# Engineering an antibody Fv against a Bacillales FeS cluster biogenesis domain

The target was an FeS cluster biogenesis domain-containing protein from Bacillales, possibly a single domain of the full protein.

Target sequence: MMITDEAKNYIQSILEEQQTENLRLYAVAGCCGPQIGLSLDAPEQTDELIDVNGIRVAVAPDAKEMAEELALDFDTQGEQGGLVMIGAPTGC

Starting Fv: VH: QVQLQQSGPRLVRPSQTLSLTCAISGDSKLIDFDQWSWIRQSPSRGLEWLGRTYLYYSGDNDYAVSVKSRITVNPDTSRNQFTLQLNSVTPEDTALYYCARDIEGFPPRMIWGQGTLVTVSS VL: QSALTQPASVSGSPGQSITISCTGTSSDIGYGNYVSWYQQHPDKAPKVLLYEVNQRPSGVSSRFSGSKSGNTASLTISGLQAEDQADYHCSSYASNGLMVFGGGTKLTVL

Modelled complex:
């Protein structure tokens, strides 16, 4: 898993504003198989805790394989700027 | 637990723009990076999904074909809210409007606002 | 028009079973599309009863069950009770990734 410096800066501002310490990655059902979700939820006991570019990330067991190839970047293109997930499975 | 609080005018004149705001709150520790939607309900059409935005993700919004030419959903991350703008309204746009947090394919985590009845009338 | 078709109304007596259908196109509700069901009492927001066709969230009675065959999903309520009198909605995530709803069904418990 990778987090760019631009994404790190954005994530850190959100974590400070929301007074939280971590991101959490989890799997959700999608129409073409599991997809990856991102939240500010606290880690669960079964989560793997990793540090990625200075960001603490809790990875749920069902998201572990998808998280290995995941990159978080920051993009200003489109209708609004924000986080972008690269290498995550897309839906249909 | 995340909570959604809606605000905005309840009466709009035909041809004007309907604007509603959905404020996201809770214990401030539970803000998710999920999809944020507007849904309306009327006796003639039942529930109708209107569109979605992403609050923290980069991406293009998705809109229902029936309203795509008139709708804009705007995220505002600095205020932890998102808005609906529906242009050129007619009496057919009279409905109970809901905002919702949505996770595609996982409705049990879906959270609805309290609903706002908007009447379009002269 | 609603993308999914539900009966406008159904009725049953306490203790009976009833079934509500939800039908659409293959792209809207076909193979692989997830279907959800919502219960709505007057003046309240919809509440999830079922997701992924037949999965019950925690706290939802086992009297509610679901199935899907081809382009038709079904909600079954067994052991009908007075509090089941409500509106019922189906939804699907269509193949284009957009959410679609049924027209709703009013259940009357006689």
């Amino acid at each position: 898993m990778m987090i760019t410096d631009e994404a790190k800066n954005y994530i850190q501002s959100i974590l400070e504003e929301q007074q939280t310490e971590n991101l959490r990655l989890y799997a959700v059902a999608g129409c073409c198989g599991p997809q990856i979700g991102l939240s500010l939820d606290a880690p669960e006991q079964t989560d793997e805790l990793i540090d990625v570019n200075g960001i603490r990330v809790a990875v749920a067991p069902d998201a572990k394989e998808m998280a290995e190839e995941l990159a978080l970047d920051f993009d200003t293109q489109g209708e609004q700027g924000g986080l972008v997930m690269i290498g995550a499975p897309t839906g249909c | 637990q995340v909570q959604l609080q809606q605000s905005g005018p309840r009466l709009v004149r035909p041809s004007q723009t309907l604007s509603l705001t959905c404020a996201i709150s809770g214990d401030s520790k539970l803000i998710d990076f999920d999809q944020w939607s507007w849904i309306r309900q009327s006796p003639s059409r039942g529930l109708e999904w209107l569109g979605r935005t992403y609050l923290y993700y980069s991406g293009d919004n998705d809109y229902a074909v029936s309203v795509k030419s008139r709708i804009t959903v705007n995220p505002d991350t600095s205020r932890n809210q998102f808005t609906l703008q529906l242009n050129s309204v007619t009496p057919e746009d009279t409905a109970l409007y809901y905002c919702a947090r949505d996770i595609e394919g996982f409705p049990p985590r879906m959270i609805w606002g309290q609903g706002t009845l908007v009447t379009v009338s002269s | 028009q609603s993308a999914l078709t539900q009966p406008a109304s159904v009725s049953g007596s306490p203790g009976q079973s009833i079934t509500i259908s939800c039908t659409g196109t293959s792209s809207d509700i076909g193979y692989g599309n997830y279907v959800s069901w919502y219960q709505q009492h007057p003046d309240k927001a919809p509440k999830v009863l079922l997701y992924e066709v037949n999965q019950r969230p925690s706290g939802v009675s086992s009297r509610f069950s679901g199935s899907k065959s081809g382009n038709t999903a079904s909600l079954t309520i067994s052991g009908l009770q007075a509090e089941d009198q409500a509106d019922y909605h189906c939804s699907s995530y269509a193949s284009n990734g957009l959410m679609v709803f049924g027209g709703g069904t009013k259940l009357t418990v006689l």

The site considered here comprised a helix bearing Ile14 and Gln18, strands that included Tyr26, Ile36 to Ser39 and Gly82 to Met85, and loops around Leu40 and Gln80. Target residues carry no prefix. Antibody residues are marked H: (heavy) or L: (light) and numbered sequentially along each chain.

All structures and binding outcomes were computed, and none was checked by experiment. Each mutant was built on the best design so far, called the incumbent, and compared with it. The first incumbent was the starting Fv, which had no reliable predicted placement on the target.

## H:Asp32→Lys + H:Phe33→Tyr + H:Tyr57→Gln

The binder was altered by H:Asp32→Lys + H:Phe33→Tyr + H:Tyr57→Gln, and its predicted grip on the target was thereby loosened. The mutations reversed a charge and added a hydroxyl in CDR-H1, and removed a ring from CDR-H2. Neither design could be placed with confidence, so contacts could not explain the loss.

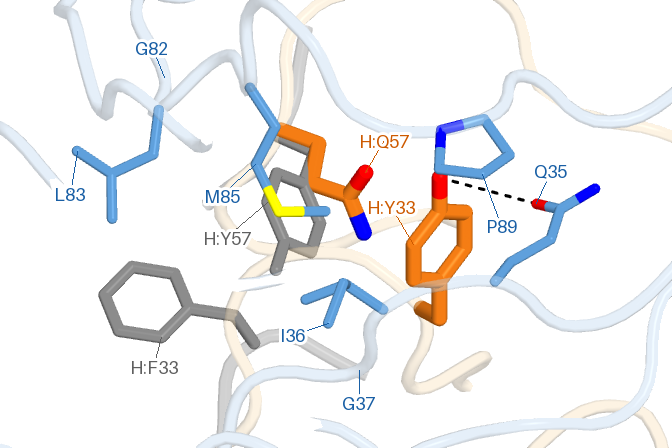
H:Phe33→Tyr and H:Tyr57→Gln are shown with target Ile36, Leu83 and Met85, the old binder overlaid on the new pose, with old side chains gray, new ones orange and target residues blue. Throughout, dashed lines are the polar contacts of just the one model drawn; the text counts only contacts that most of the models share.

## H:Glu104→Phe + L:Tyr34→Phe + L:Gly97→Phe

Modelled against the target, H:Glu104→Phe + L:Tyr34→Phe + L:Gly97→Phe showed a loss in affinity. Phenylalanine made CDR-H3, CDR-L1 and CDR-L3 more hydrophobic, but no well-defined complex emerged.

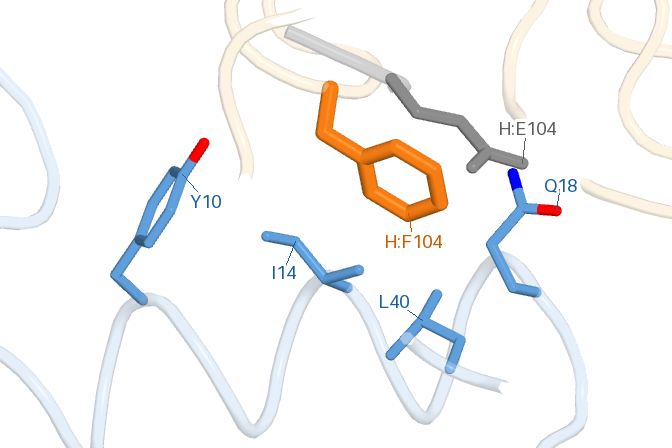
H:Glu104→Phe is overlaid with target Tyr10, Ile14, Gln18 and Leu40 in view.

## H:Tyr56→Thr + H:Gly105→Phe + L:Ser95→Phe

H:Tyr56→Thr + H:Gly105→Phe + L:Ser95→Phe pushed predicted binding downward. CDR-H2 gave up a ring, while small residues in CDR-H3 and CDR-L3 became bulky. The placement remained uncertain, as did the cause.

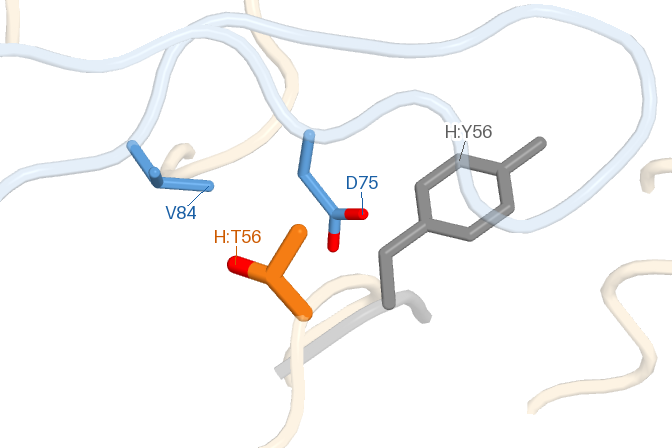
The overlay shows H:Tyr56→Thr with target Asp75 and Val84.

## H:Ile31→Val + H:Phe33→Asn + H:Leu55→Trp

The computed affinity of H:Ile31→Val + H:Phe33→Asn + H:Leu55→Trp was lower than the incumbent's. Trimming CDR-H1 and enlarging a CDR-H2 side chain still gave no interface dependable enough to interpret.

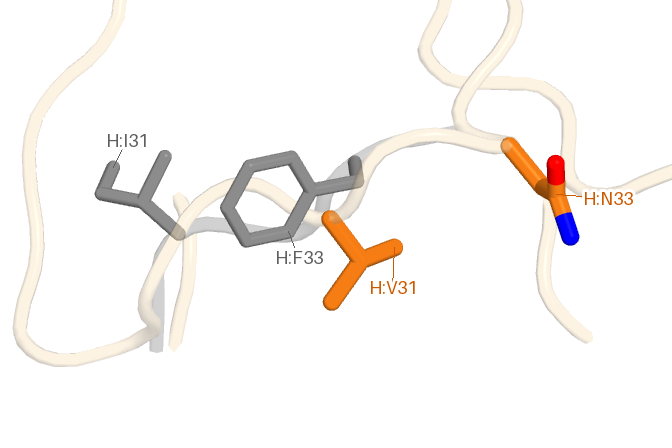
H:Phe33→Asn and H:Ile31→Val are overlaid, with no target residue near enough to draw.

## H:Lys29→Tyr + H:Ile31→Met + H:Glu104→Leu

With H:Lys29→Tyr + H:Ile31→Met + H:Glu104→Leu, the modelled grip slackened. CDR-H1 and CDR-H3 each lost a charge, yet the Fv settled into no definite orientation. The starting design remained the incumbent.

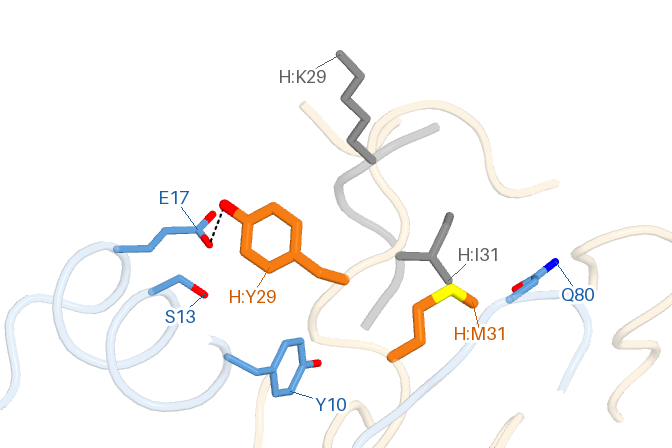
The overlay shows H:Lys29→Tyr and H:Ile31→Met with target Tyr10, Ser13, Glu17 and Gln80.

## H:Leu30→Val + H:Asp32→Phe + H:Tyr57→Leu

Mutant H:Leu30→Val + H:Asp32→Phe + H:Tyr57→Leu showed a large gain in predicted affinity and became the incumbent.

A defined complex now appeared. In CDR-H1, H:Phe32 nestled among Ile14, Leu23, Leu38, Ser39, Leu40 and Leu83, and its backbone hydrogen-bonded to that of Leu38. H:Val30 rested against Gln18 and Leu40, pairing with the Leu40 backbone. In CDR-H2, H:Leu57 touched Leu83 and bonded through its main chain to Gln80.

An aspartate would be costly to bury in this largely aliphatic pocket, whereas a phenyl ring sheds water readily. That made H:Phe32 a plausible contributor, although its effect could not be separated from those of the other mutations.

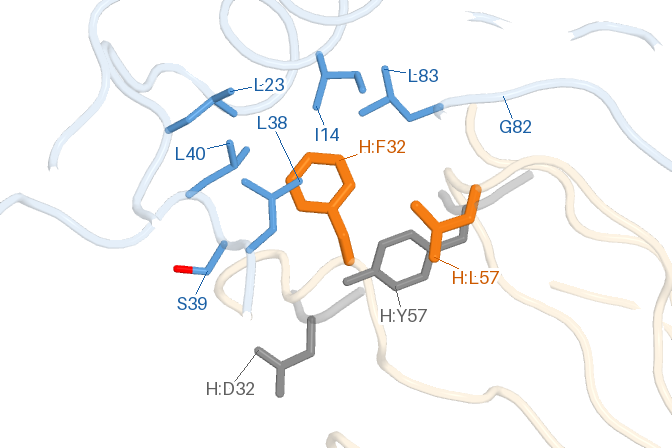
H:Asp32→Phe and H:Tyr57→Leu are overlaid among target Ile14, Leu23, Leu38, Leu40 and Leu83.

## H:Phe32→Asn + H:Tyr54→Phe + H:Leu57→Val

H:Phe32→Asn + H:Tyr54→Phe + H:Leu57→Val drove computed binding sharply downward. H:Asn32 left most of the pocket and hydrogen-bonded to the backbones of Ile36 and Leu38. CDR-H1 slipped in register, so that H:Lys29 paired with Leu40 and H:Ile31 with Leu38. H:Val57 still touched Leu83, but both mutated CDR-H2 positions lost their bonds to Gln80. The new polar contacts apparently could not repay these losses.

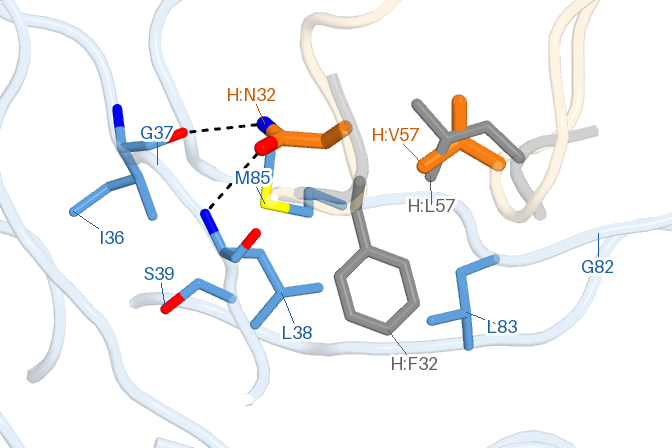
H:Phe32→Asn and H:Leu57→Val appear with target Ile36, Gly37, Leu38 and Leu83.

## H:Val30→Gly + H:Phe32→Leu + H:Phe33→Asn

The expected affinity of H:Val30→Gly + H:Phe32→Leu + H:Phe33→Asn was far below the incumbent's. H:Leu32 kept the backbone bond to Leu38 but packed only against Leu38 and Leu40, suggesting that the pocket needed size as well as hydrophobicity. H:Gly30 exchanged the Gln18 and Leu40 contacts for a bond to Ser39. H:Asn33 gave up packing against Met85 and bonded to the Ile36 and Leu38 backbones.

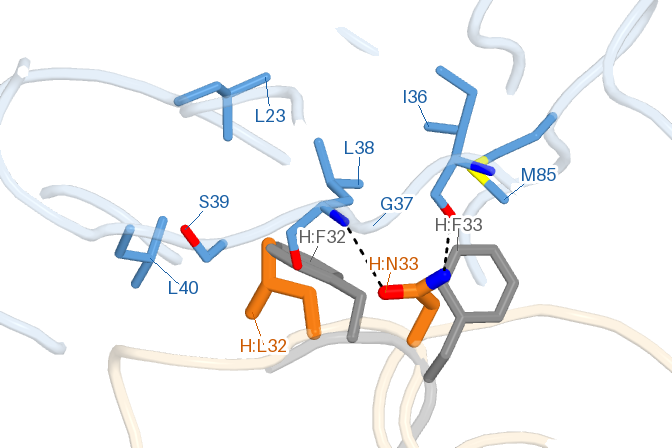
H:Phe32→Leu and H:Phe33→Asn are drawn with target Ile36, Leu38, Leu40 and Met85.

## H:Val30→Ser + H:Ser58→Asn + H:Arg109→Leu

Introducing H:Val30→Ser + H:Ser58→Asn + H:Arg109→Leu greatly loosened the predicted grip. The Fv shifted: H:Ser30 bonded through its backbone to Asp41, H:Lys29 took over Leu40, and H:Phe32 lost its Leu38 hydrogen bond and its contact with Leu83. In CDR-H2, the H:Ser58 hydroxyl had bonded to the Leu83 backbone, whereas the longer asparagine side chain bonded to Asp75. Neither H:Arg109 nor H:Leu109 engaged the target consistently.

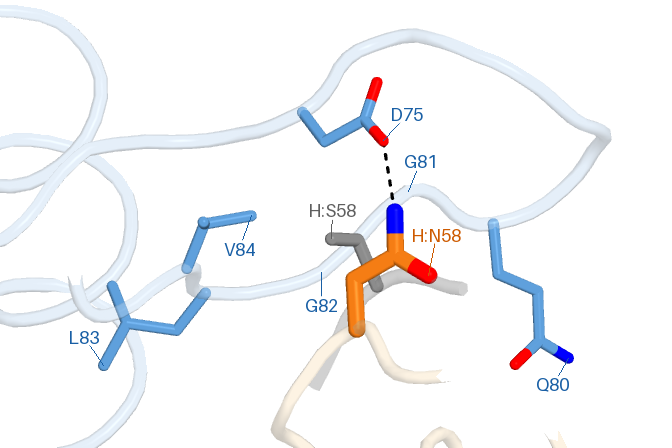
H:Ser58→Asn is shown with target Asp75, Gly82, Leu83 and Val84.

## H:Val30→Ile + H:Phe32→Lys + H:Phe33→Asn

Modelled against the target, H:Val30→Ile + H:Phe32→Lys + H:Phe33→Asn suffered a large loss in affinity. These CDR-H1 positions had covered Leu40, the pocket and Met85, and the Fv could no longer be placed reliably. The cost of burying a charged lysine was a possible cause, though no dependable contacts remained to support it.

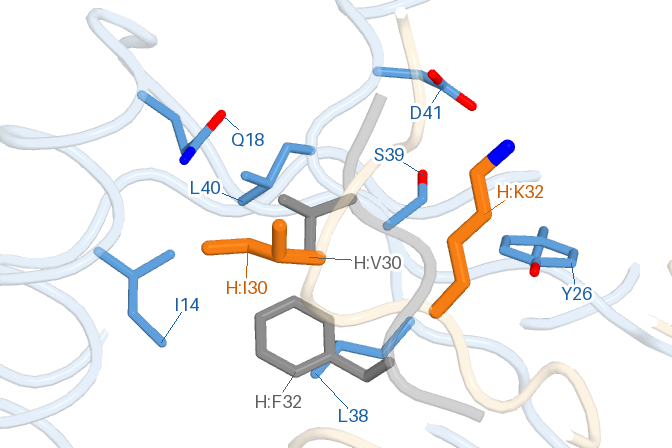
H:Phe32→Lys and H:Val30→Ile appear with target Ile14, Gln18, Leu38 and Leu40.

## H:Val30→Leu + H:Ile31→Val + L:Gln55→Lys

H:Val30→Leu + H:Ile31→Val + L:Gln55→Lys sent predicted binding steeply downward. The restored H:Leu30 held Leu40 but lost Gln18. H:Val31 only grazed the target, as isoleucine had, and the CDR-L2 position made no lasting contact in either form. Farther away, H:Ser58 left Gly81 and bonded to Asp75, while H:Asp60 parted from Glu79. These modest changes did not readily explain so large a drop.

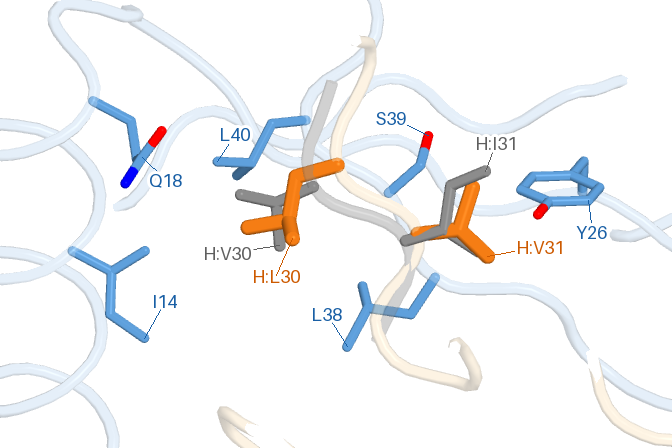
H:Val30→Leu and H:Ile31→Val are drawn with target Gln18, Tyr26, Ser39 and Leu40.

## H:Phe33→Asn + H:Leu57→Phe + H:Gly105→Asn

The computed affinity of H:Phe33→Asn + H:Leu57→Phe + H:Gly105→Asn was higher than the incumbent's, and all three mutations were carried forward.

H:Asn33 released Met85, lay against Gly37 and hydrogen-bonded to the backbones of Ile36 and Leu38. An amide suits an exposed strand edge because it offers both a donor and an acceptor. H:Phe57 kept the Leu83 and Gln80 contacts and also reached Leu38 and Met85, seemingly taking over from the departed ring. H:Asn105 made no persistent contact, although neighbouring H:Glu104 gained packing against Val28.

No single mutation could be credited. H:Asn33 had also occurred in losing mutants that lacked H:Phe32, so any benefit probably depended on its surroundings.

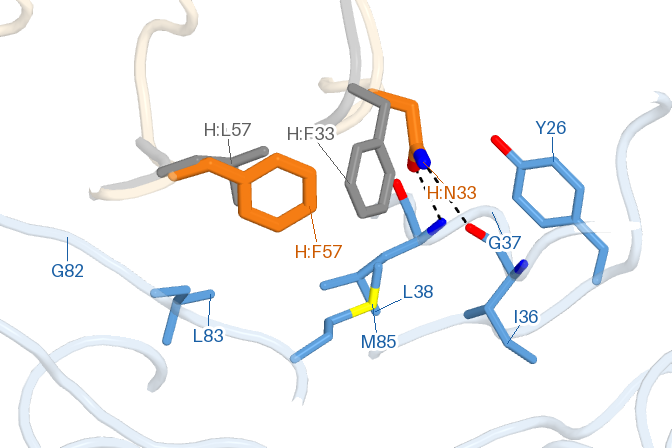
H:Leu57→Phe and H:Phe33→Asn are shown with target Ile36, Gly37, Leu38, Leu83 and Met85.

## H:Phe32→Tyr + H:Tyr54→Phe + L:Ser95→Lys

The new incumbent was altered by H:Phe32→Tyr + H:Tyr54→Phe + L:Ser95→Lys, and its modelled grip weakened greatly. H:Tyr32 lay outside the pocket, against Ile36 and Met85, perhaps because its hydroxyl was hard to accommodate inside. In the shifted complex, H:Val30 lost Gln18 and Leu40, and H:Phe54 lacked the bond to Gln80. The CDR-L3 position remained uninvolved.

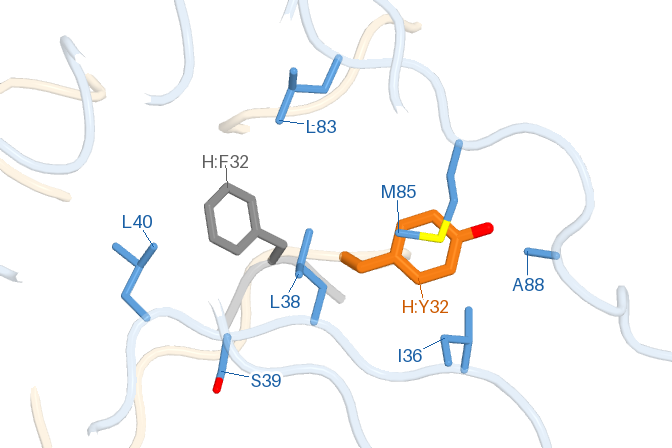
H:Phe32→Tyr appears with target Ile36, Leu38, Leu40 and Met85.

## H:Phe57→Ile + H:Ser58→Asn + H:Glu104→Gln

Mutant H:Phe57→Ile + H:Ser58→Asn + H:Glu104→Gln showed a heavy loss in predicted affinity. H:Ile57 merely brushed Leu83 and Met85, which the ring had covered, and H:Asn58 again turned its side chain to Asp75. H:Gln104 bonded to Tyr26 through its backbone but no longer packed against Tyr26 or Val28. Bonds from H:Tyr54 and H:Gly59 to Gln80, and from H:Asp60 to Glu79, also vanished, suggesting that CDR-H2 worked as a unit.

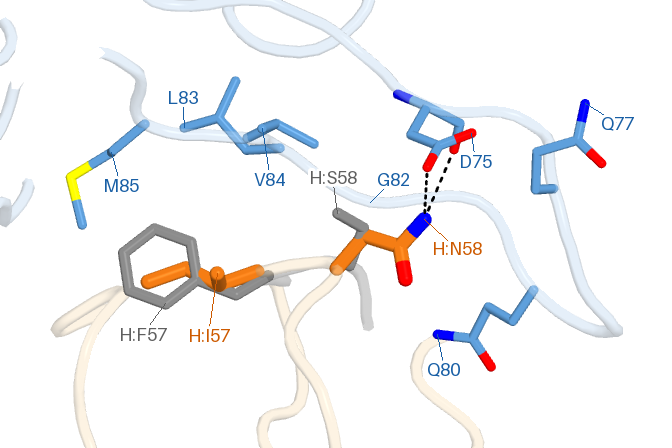
H:Ser58→Asn and H:Phe57→Ile are drawn with target Asp75, Gln80, Leu83 and Met85.

## H:Tyr56→Val + H:Ser58→Glu + H:Asn61→Arg

H:Tyr56→Val + H:Ser58→Glu + H:Asn61→Arg pushed computed binding far downward. H:Val56 preserved the Ile14 contact and the backbone pairing with Leu83. H:Glu58 lacked serine's side-chain bond and brought a negative charge beside Asp75, which was probably unfavorable. H:Arg61 scarcely reached Glu79, which asparagine had held. The Fv moved, and H:Tyr54, H:Phe57 and H:Gly59 lost their bonds to Gln80.

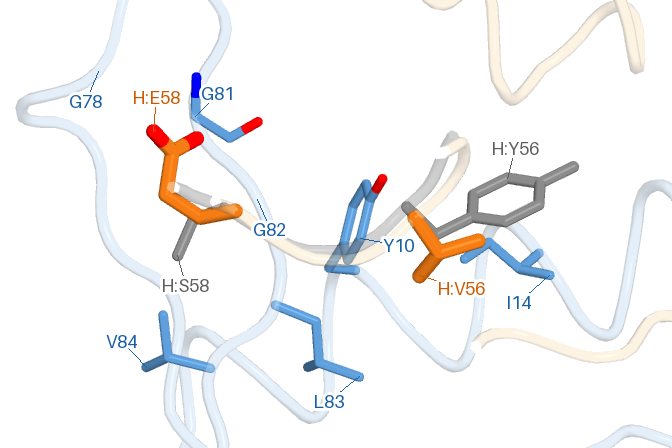
H:Ser58→Glu and H:Tyr56→Val are shown with target Ile14, Gly82, Leu83 and Val84.

## H:Tyr56→Phe + H:Ser58→Thr + L:Ser95→Tyr

The expected affinity of H:Tyr56→Phe + H:Ser58→Thr + L:Ser95→Tyr was lower than the incumbent's. H:Phe56 reproduced the tyrosine's contacts, and L:Tyr95 found no stable partner. H:Thr58 kept the main-chain pairing with Leu83 but, despite its hydroxyl, lost the side-chain bond, and it touched Val84 in place of Gly81. H:Tyr54 and H:Phe57 released Gln80. Even an added methyl may have disturbed this close fit.

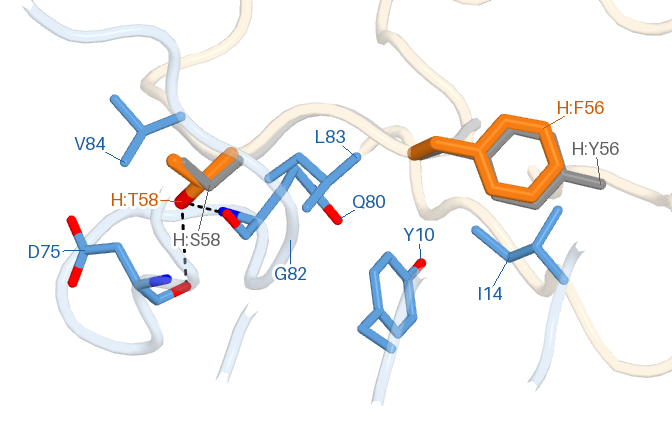
H:Ser58→Thr and H:Tyr56→Phe appear with target Ile14, Asp75, Leu83 and Val84.

## H:Val30→Leu + H:Phe32→Lys + H:Glu104→Pro

After H:Val30→Leu + H:Phe32→Lys + H:Glu104→Pro, the predicted grip was much looser. H:Lys32 lay against Met85, consistent with a charge avoiding the pocket. The register slipped, with H:Leu30 pairing with Leu38 instead of Leu40, and H:Asn33 lost its hold on the strand edge. H:Pro104 retained none of the glutamate's contacts with Tyr26 and Val28.

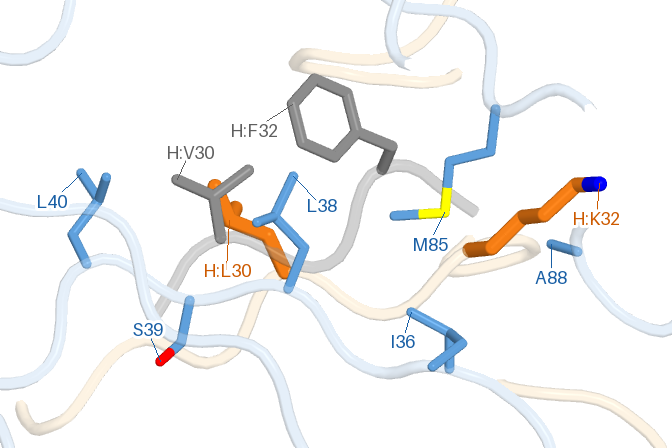
H:Phe32→Lys and H:Val30→Leu are overlaid with target Leu38, Leu40 and Met85 in view.

## H:Ile31→Pro + H:Phe32→Thr + H:Gly59→His

Modelled against the target, H:Ile31→Pro + H:Phe32→Thr + H:Gly59→His showed a large loss in affinity. No trustworthy complex remained, so the cause could only be guessed. Threonine was probably too small and polar for the pocket, proline may have distorted the adjoining backbone, and histidine may have disrupted the glycine's pairing with Gln80.

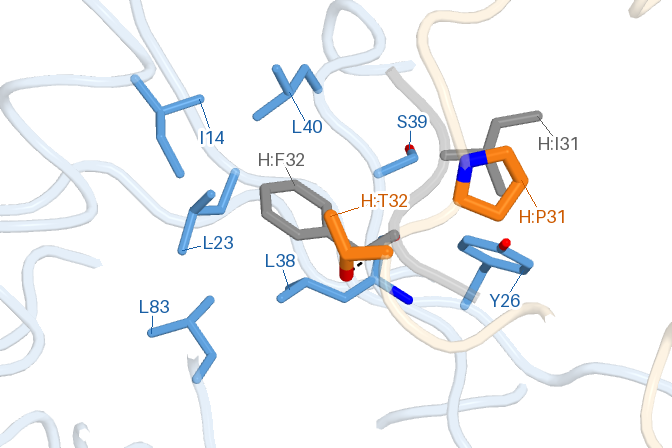
H:Phe32→Thr and H:Ile31→Pro are drawn with target Ile14, Leu23, Leu38, Leu40 and Leu83.

## The resulting design

The best design carried H:Leu30→Val + H:Asp32→Phe + H:Phe33→Asn + H:Tyr57→Phe + H:Gly105→Asn. It was predicted to bind far better than the starting Fv, through a confidently modelled interface.

Final Fv: VH: QVQLQQSGPRLVRPSQTLSLTCAISGDSKVIFNDQWSWIRQSPSRGLEWLGRTYLYFSGDNDYAVSVKSRITVNPDTSRNQFTLQLNSVTPEDTALYYCARDIENFPPRMIWGQGTLVTVSS VL: QSALTQPASVSGSPGQSITISCTGTSSDIGYGNYVSWYQQHPDKAPKVLLYEVNQRPSGVSSRFSGSKSGNTASLTISGLQAEDQADYHCSSYASNGLMVFGGGTKLTVL

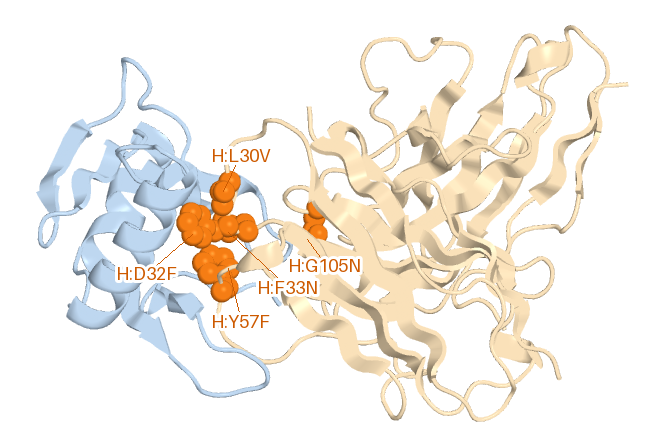
The whole complex is shown with the target pale blue, the binder pale orange and side chains that differ from the start as orange spheres.

## What the target wanted from a binder

The predictions favored a heavy-chain interface that combined backbone pairing with hydrophobic packing. Because mutations came in groups, the preferences at single positions remained inferences.

In CDR-H1, they favored a nonpolar ring, H:Phe32, in the pocket lined by Ile14, Leu23, Leu38, Leu40 and Leu83. It was flanked by compact H:Val30 against Gln18 and Leu40, and by the H:Asn33 amide along the Ile36 to Leu38 backbone.

In CDR-H2, they favored aromatic H:Phe57 over Leu38, Leu83 and Met85, and the small hydroxyl side chain of H:Ser58 at the Leu83 backbone. H:Tyr56 paired with Leu83, H:Gly59 with Gln80, and their neighbours helped to hold Glu79 and Gln80. From CDR-H3, H:Glu104 supplied a hydrogen bond to Tyr26 and packing against Val28.

The predictions argued against smaller, polar or charged replacements for H:Phe32, and even against tyrosine. Mutants also fared worse when they enlarged H:Ser58 or replaced H:Val30, and when they shifted the CDR-H1 register or detached CDR-H2 from Gln80.